# Mutations in a minibinder against YdaF

The target was the bacterial ribosomal N-acetyltransferase YdaF.

Target sequence: MNWRHDDWGGDLPVVAAERVVLRPLSEGDTDSLFELFSDREVMRFWSSLPMSSRDDAVALLQEIRDHFAARRLFQWGIADRVSNQVVGTCTLLNLDYANLRAEIGFALNRRYWGTGLAREGVSALVAFAFDTLGLERIEADTDPRNERCRRLLTRLGFREEGLLRERWRVGGEVQDSLILGLLKSEWTTD

Starting binder sequence: SFFFFASYSQRRVMAQYFLKILVKKYKAMLAAGEITKEEYRRLIREFIDANEGLLPGAEEYLDV

Predicted starting complex, target first:
Amino acid sequence: MNWRHDDWGGDLPVVAAERVVLRPLSEGDTDSLFELFSDREVMRFWSSLPMSSRDDAVALLQEIRDHFAARRLFQWGIADRVSNQVVGTCTLLNLDYANLRAEIGFALNRRYWGTGLAREGVSALVAFAFDTLGLERIEADTDPRNERCRRLLTRLGFREEGLLRERWRVGGEVQDSLILGLLKSEWTTD
Amino acid sequence: SFFFFASYSQRRVMAQYFLKILVKKYKAMLAAGEITKEEYRRLIREFIDANEGLLPGAEEYLDV
């Protein structure tokens, strides 16, 4: 099988949008990653404690690079096109090329919430996944209490497809999964 | 005006990343004599318990 990501060499491809660009993360982004993943409000619905030191961000960057090298997970920086500052990340994971689907994830630095940058970044990744990678379906799996994430996804055309009750037991809390899906045919009719 | 949130699958991947980071960090501190085996196990157990459903098989990292 000769998937287009086999042609990417040493770095993720750049995906341009209006105010942001999706690009590879590098050592110059370590401070931005630390700010993002040490913020308790950004990490509120994540399973992990906030990042506690800049060295944790350096180690995280290496893990991201290792997953890219293995072609199993692709995590972009969402960077402001003017400043080149990373304001968030977005990710394709659980890639299934036999069934032409993947799952999408993202996080945005709290300083940029309400600016539309996350929607723009996620939209660019969705377009890339459909048009460049040739996927036919993209999934998201979020906590149903994360109403802002649900609204972003539904505005992009994702449909809520199922509530998986008591799917997770995290830190003594029982949590549900809300599954959302987007089909390539539904996206192009926007 | 949104706060943003990775998918549950990304939460699992990130929990695994952080576990690997913490294991490497605390094993280095253990080898340097900065923490005891008991402290190492407590710190790793706290992280595992905080993410219990996202880290199947992580108990193996307690064996030092």

All structures and effects on binding described here were predicted by computation, not measured.

1. D63N left the binder, by prediction, neither tighter nor looser than the starting design, which remained the template, the best design so far. Binder position 63 lay in a loop, where neither aspartate nor asparagine made a lasting contact with the target, so removing the charge probably had little to disturb.

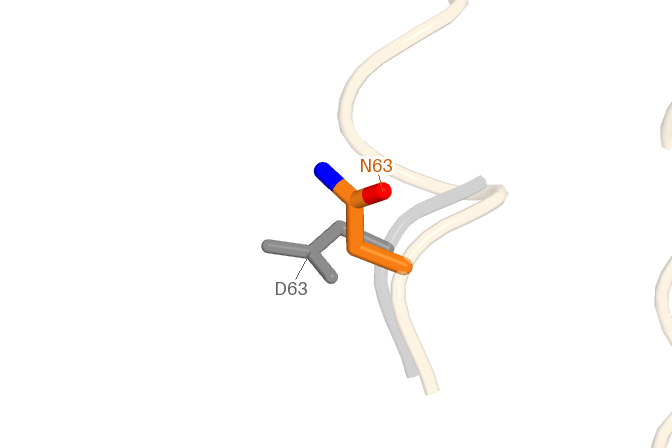
D63N, with no target residue near enough to draw; close-ups show old side chains in gray, new ones in orange and target residues in blue. The close-ups each come from a single predicted structure, whose polar contacts are dashed; the discussion ignores those that don't recur across predictions.

2. Introducing R11Q left the template's predicted grip about the same. In the binder's first helix, R11 had lain against target F45 and W46 and hydrogen-bonded to the F45 backbone and to Q175. The shorter glutamine only grazed target W46 and S47, suggesting that the arginine's contacts were dispensable here. The mutation was not kept.

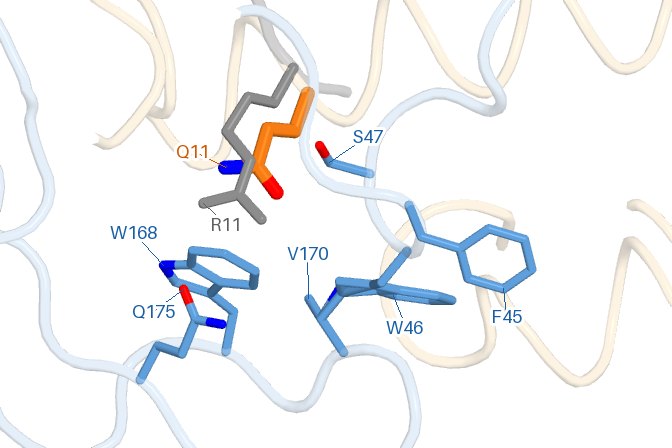
R11Q beside target F45, W46, S47 and Q175.

3. With Y8K, predicted affinity fell. At the start of the first helix, Y8 had rested against target D141, T142, D143, W168 and Q175, with hydrogen bonds to D143, Q175 and the backbones of D141 and D176. The lysine candidate could not be placed reliably on the target, so its contacts offered no explanation. The template stood.

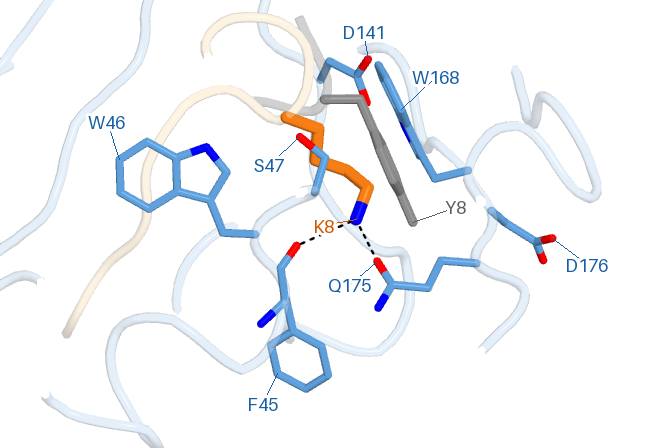
Y8K with target D141, W168, Q175 and D176.

4. Q10E and Y17M together made a tighter binder in the prediction. Both lay in the first helix. E10 kept the hydrogen bond and packing with target T91 but let go of G105 and the F106 backbone. M17 gave up a hydrogen bond to target H67, stayed against L60, E63 and H67, and also reached I64. Flexible methionine may have fitted that helical surface better, though neither mutation was tested alone. This candidate became the template.

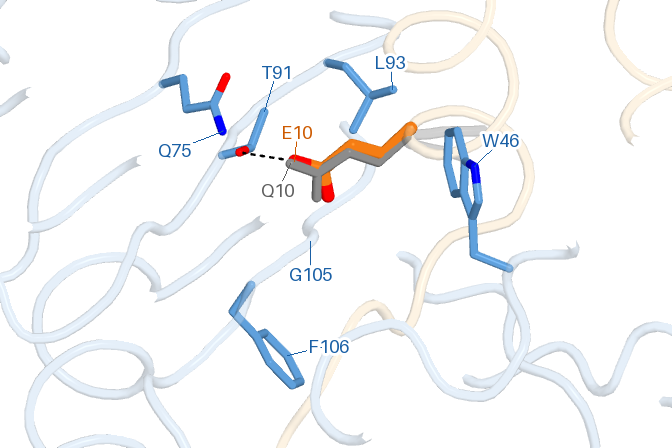
Q10E near target Q75, T91, G105 and F106.

5. Adding F3L, Y8K and K25R loosened the modelled grip. In the binder's N-terminal loop, F3 had touched target F106, A118 and L152 and bonded through its backbone to W113; L3 met only F45. K8 formed a salt bridge with target D143, while R25, in the first helix, preserved the lysine's links to target S52 and D56. The lost loop packing was a plausible cost in this combination, but it was not isolated. None of the three was kept.

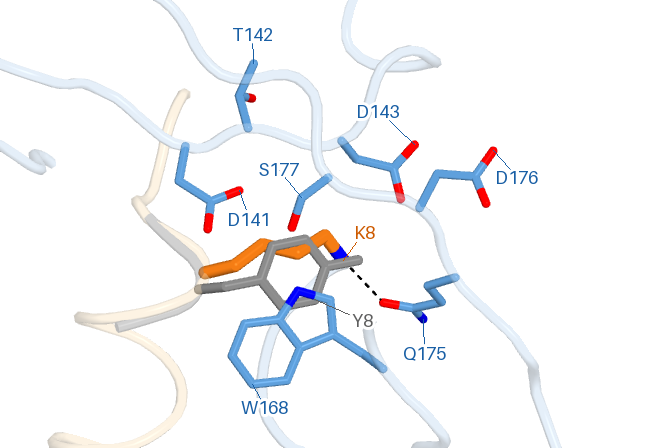
Y8K among target D141, T142, D143, W168 and Q175.

6. For F2I, E10D and M14K, predicted affinity dropped sharply, and the template was retained. Binder F2 had contacted target W113, binder E10 had bonded to target T91, and binder M14 had nestled among target F37, W46 and L60. No trustworthy bound arrangement emerged for the candidate. Putting a charged lysine into that hydrophobic cluster was the obvious suspect, although shortening E10 or replacing F2 could have contributed.

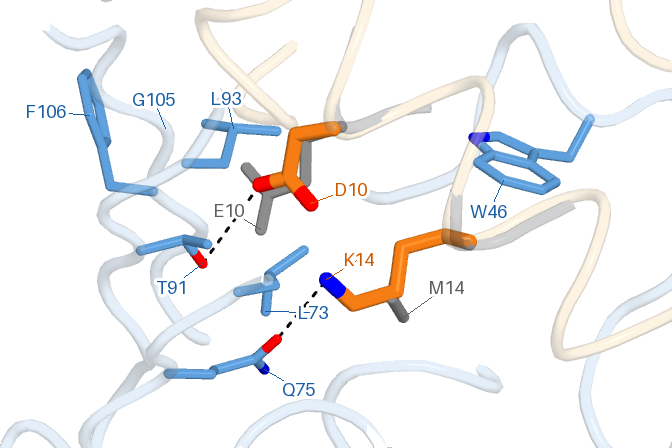
E10D and M14K with target W46, L73, Q75 and T91.

7. K20R with K25R was predicted to bind about as tightly as the template, which stayed in place. R20 kept the first helix's salt bridge to target E63, though not the packing against it, and R25 kept the hydrogen bond to target S52 and the salt bridge to D56. Either positive side chain apparently served these acidic partners.

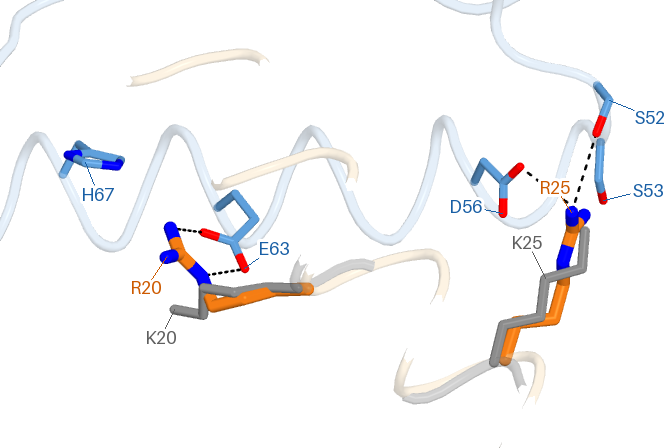
K20R and K25R with target S52, D56, E63 and H67.

8. Putting K20R and E52D on the template left its computed grip essentially unchanged. R20 reproduced the lysine's packing and salt bridge with target E63. In the binder's second helix, E52 had only brushed target R169, G171 and G172, whereas the shorter aspartate hydrogen-bonded to the G171 backbone. The extra bond brought no evident benefit, and the pair was set aside.

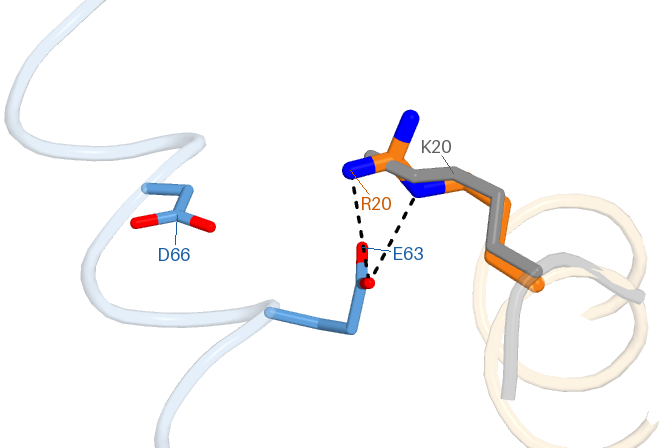
K20R beside target E63 and D66.

9. With R11F, predicted affinity was unaltered, as was the template. Phenylalanine stayed against target W46 but lost the arginine's packing with F45 and its hydrogen bonds to the F45 backbone and Q175. As with the earlier glutamine, binder position 11 seemed not to need a positive charge.

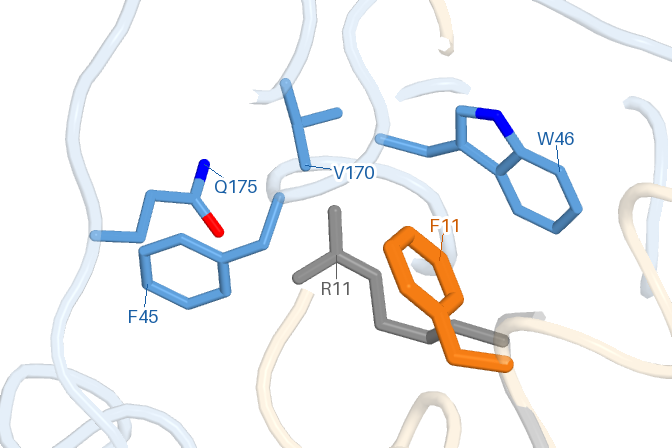
R11F near target F45, W46, V170 and Q175.

10. F2V and A6F made the binder neither tighter nor looser in the model. Within the N-terminal loop, V2 lost the contact F2 had made with target W113. F6 gained hydrophobic packing with target F37, V42 and A107, but lacked the alanine's backbone hydrogen bond to target T142. Gains and losses may have cancelled, and neither mutation went forward.

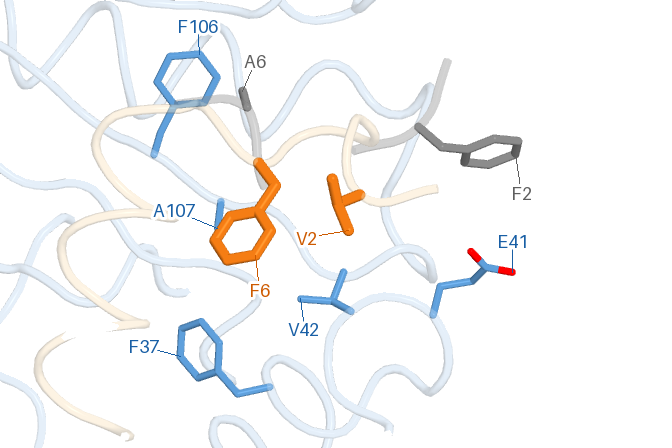
F2V and A6F with target F37, V42, F106 and A107, the old binder overlaid on the new pose.

11. Grafting F3M, F4K and A6L onto the template weakened its predicted hold. M3 lost the phenylalanine's contacts with target F106, A118 and L152. Binder F4 had lain against target V42, F45, W113 and N146, whereas K4 sat beside target R148, a like charge. L6 touched target A107 in place of the backbone bond to T142. Lost aromatic packing and charge repulsion could both have hurt, and the candidate was dropped.

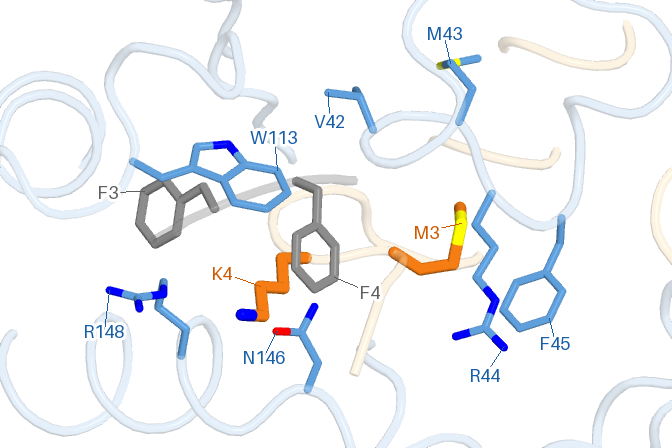
F3M and F4K among target V42, F45, W113, N146 and R148.

12. For F2M, E10P and K20R, computed affinity declined. M2 lost touch with target W113, and P10 traded the hydrogen bond to target T91 for packing with W46, L93 and E103. R20 held target E63 and added a bond to H67. The binder also shifted, losing the backbone pairing between its Y8 and target D141. Proline, which lacks an amide hydrogen and restricts the backbone, may have altered the start of the first helix, though it was not tested alone. The template stood.

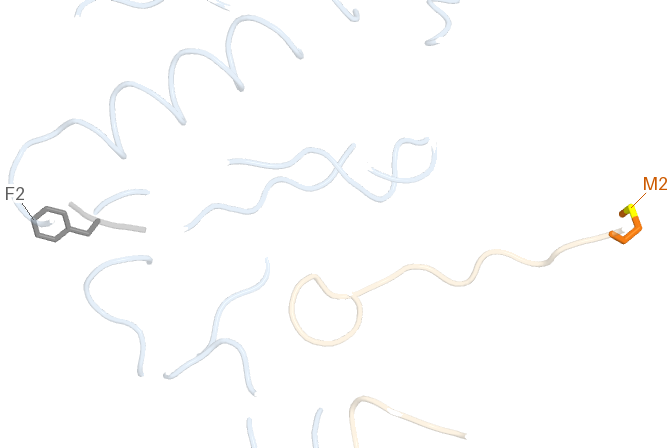
F2M, the old binder overlaid on the new pose, with no target residue near enough to draw.

13. Y8K, A15T and E52D gave a binder predicted to be tighter, and it became the template. K8 kept the backbone pairing with target D141, the packing against W168 and the bond to Q175, and formed a salt bridge with D143. T15, like the alanine before it, only skimmed target W46 from the first helix, while D52 bonded to the backbone of target G171. Binder E10 also gained a bond to target Q75. Lysine suited the acidic site chemically, but it had made the same contacts in candidate 5, so these alone did not explain the gain.

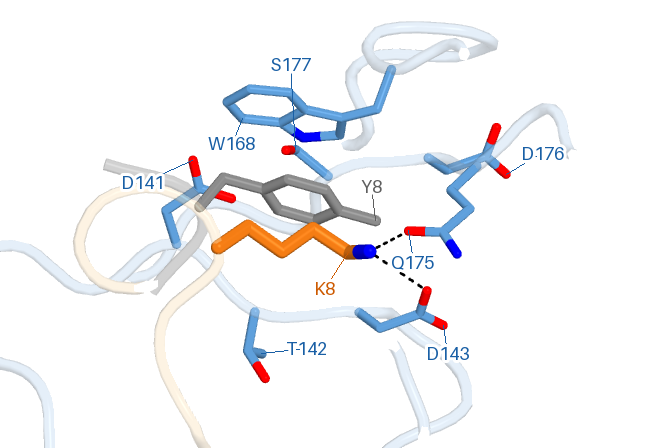
Y8K with target D141, D143, W168 and Q175.

14. Adding F3L, R12K and K20R strengthened the predicted grip, and all three were carried forward. In this template F3 had touched only target R44; L3 settled among F106, L108, W113, R148 and C149, with a backbone bond to W113. Neighbouring binder F4 gained contacts with target R44 and N146. In the first helix, K12 lay against target W168 as arginine had, and R20 added packing to the salt bridge with target E63. The reseated loop seemed the likeliest contributor, although candidate 5 showed that leucine did not always find this pocket.

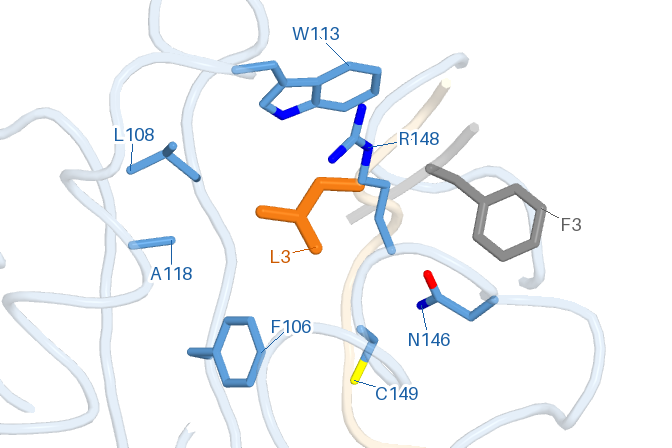
F3L among target F106, L108, W113, R148 and C149.

15. With R11G, predicted affinity was reduced, and the mutation was discarded. Glycine lost the hydrogen bonds to target Q175 and the F45 backbone and scarcely reached W46. Binder L3 also slipped away from target F106 and L108. Since other replacements had shed those bonds without penalty, the cost more likely came from having no side chain at all, or from glycine's poor helix propensity.

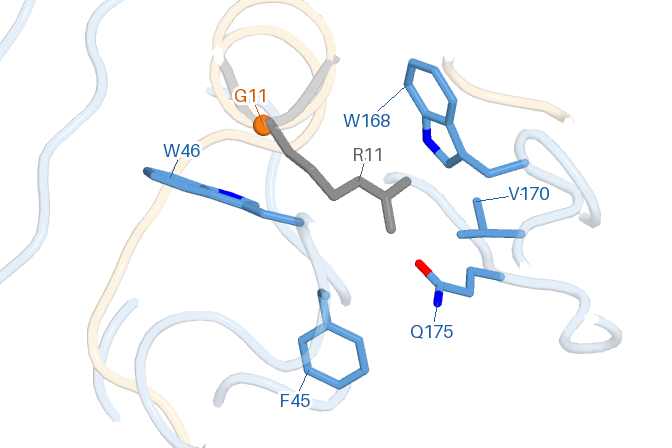
R11G beside target F45, W46 and Q175.

16. F18M, N51P and G53Y made a far looser binder by prediction. From the first helix, F18 had pressed against target W46, P50, M51 and L60. In the second, N51 had hydrogen-bonded to target S47 and S48, and G53 had paired backbones with target R169. The candidate had no dependable placement, so the causes remained conjecture: a lost aromatic ring, proline within a helix, or bulk where glycine had fitted. The template was retained.

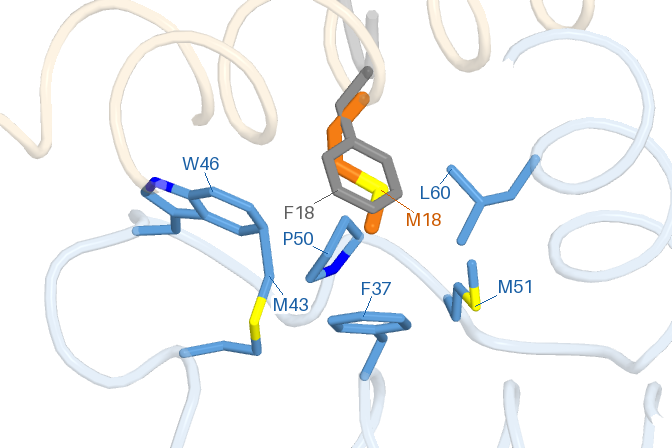
F18M with target W46, P50, M51 and L60.

17. Introducing R11Q into the current template improved its predicted grip, and this candidate took its place. Glutamine lost the bond to target Q175 but kept the one to the F45 backbone and lay against both F45 and W46. Binder T15 gained a hydrogen bond to target W46, and binder F47 reached target P50, although binder K8 lost its salt bridge to target D143. The same mutation had made little contact and no clear difference in candidate 2, so the intervening mutations had probably positioned glutamine to engage this target loop.

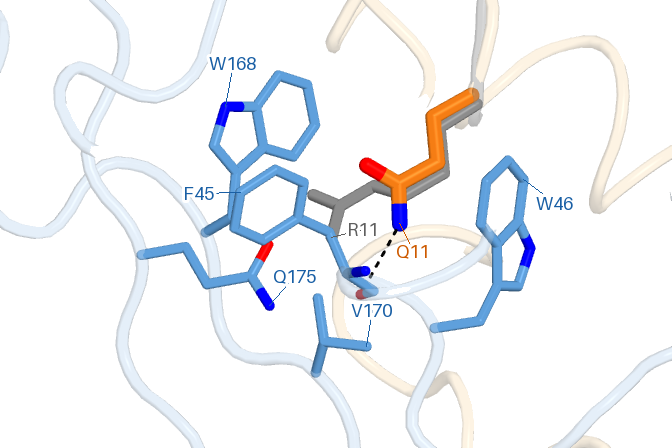
R11Q with target F45, W46, W168 and Q175.

18. For K8R, computed affinity was lower, and lysine stayed. Arginine kept the bonds to target D141 and Q175, restored the D143 salt bridge and reached the D176 backbone, but no longer touched T142. Meanwhile binder L3 lost its bond to target W113 and its contact with C149, and binder F4 left target R44. The larger side chain may have gained local interactions at the expense of the neighbouring loop.

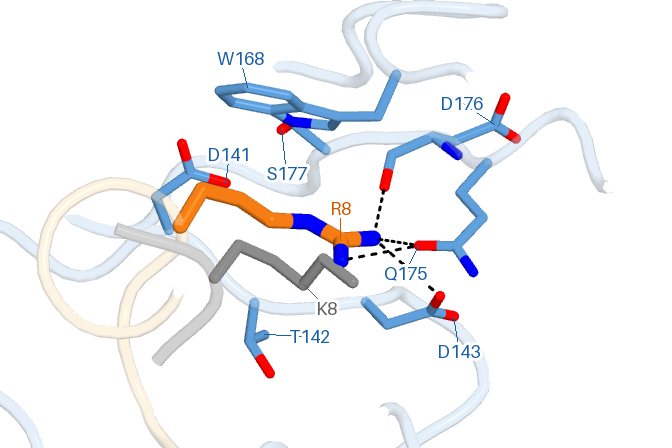
K8R among target D141, T142, D143, Q175 and D176.

The best design overall was candidate 17, carrying F3L, Y8K, Q10E, R11Q, R12K, A15T, Y17M, K20R and E52D. It was predicted to bind far better than the starting design, with a confidently modelled interface.

Final binder sequence: SFLFFASKSEQKVMTQMFLRILVKKYKAMLAAGEITKEEYRRLIREFIDANDGLLPGAEEYLDV

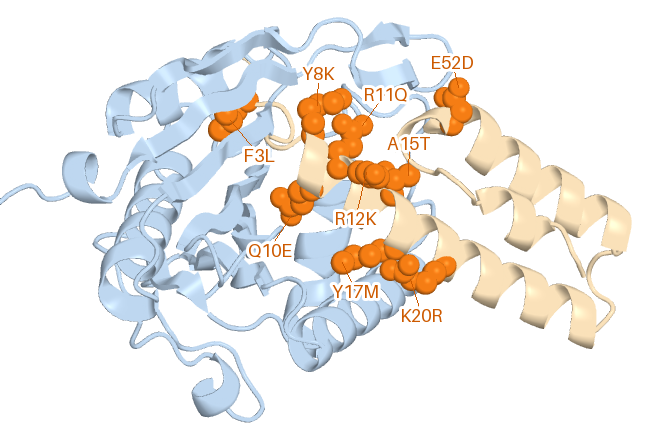
The final complex, with the target in pale blue, the binder in pale orange and side chains that differ from the start as orange spheres.

The predictions favored a hydrophobic N-terminal loop on the binder, with L3 in the pocket around target F106, L108 and W113, F4 against target R44 and F45, and F5 against target F37 and W46. At the start of the first helix they favored polar side chains: K8 between target D141, D143 and W168, E10 bonded to target Q75 and T91, and Q11 on target F45 and W46. The choices at positions 3, 8 and 11 depended on the surrounding sequence, and only Q11 produced a gain as a single mutation.

Farther along, the favored design placed hydrophobic M14, M17, F18 and I21 around target L60, with a positive residue, either lysine or arginine, at binder positions 20 and 25 facing target E63 and D56. Its second helix bonded through A50, D52 and G53 to the backbone of target G171 and R169, and set L54 against target W168 and V170.

As single mutations, glycine at binder position 11 and arginine in place of K8 were disfavored. Lysine at the hydrophobic positions 4 and 14, proline at 10 or 51, loss of the F18 ring and bulk at 53 also looked worth avoiding, although each was seen only in combination. An extra salt bridge or hydrogen bond did not reliably improve predicted binding, and was best judged alongside the packing gained or lost around it.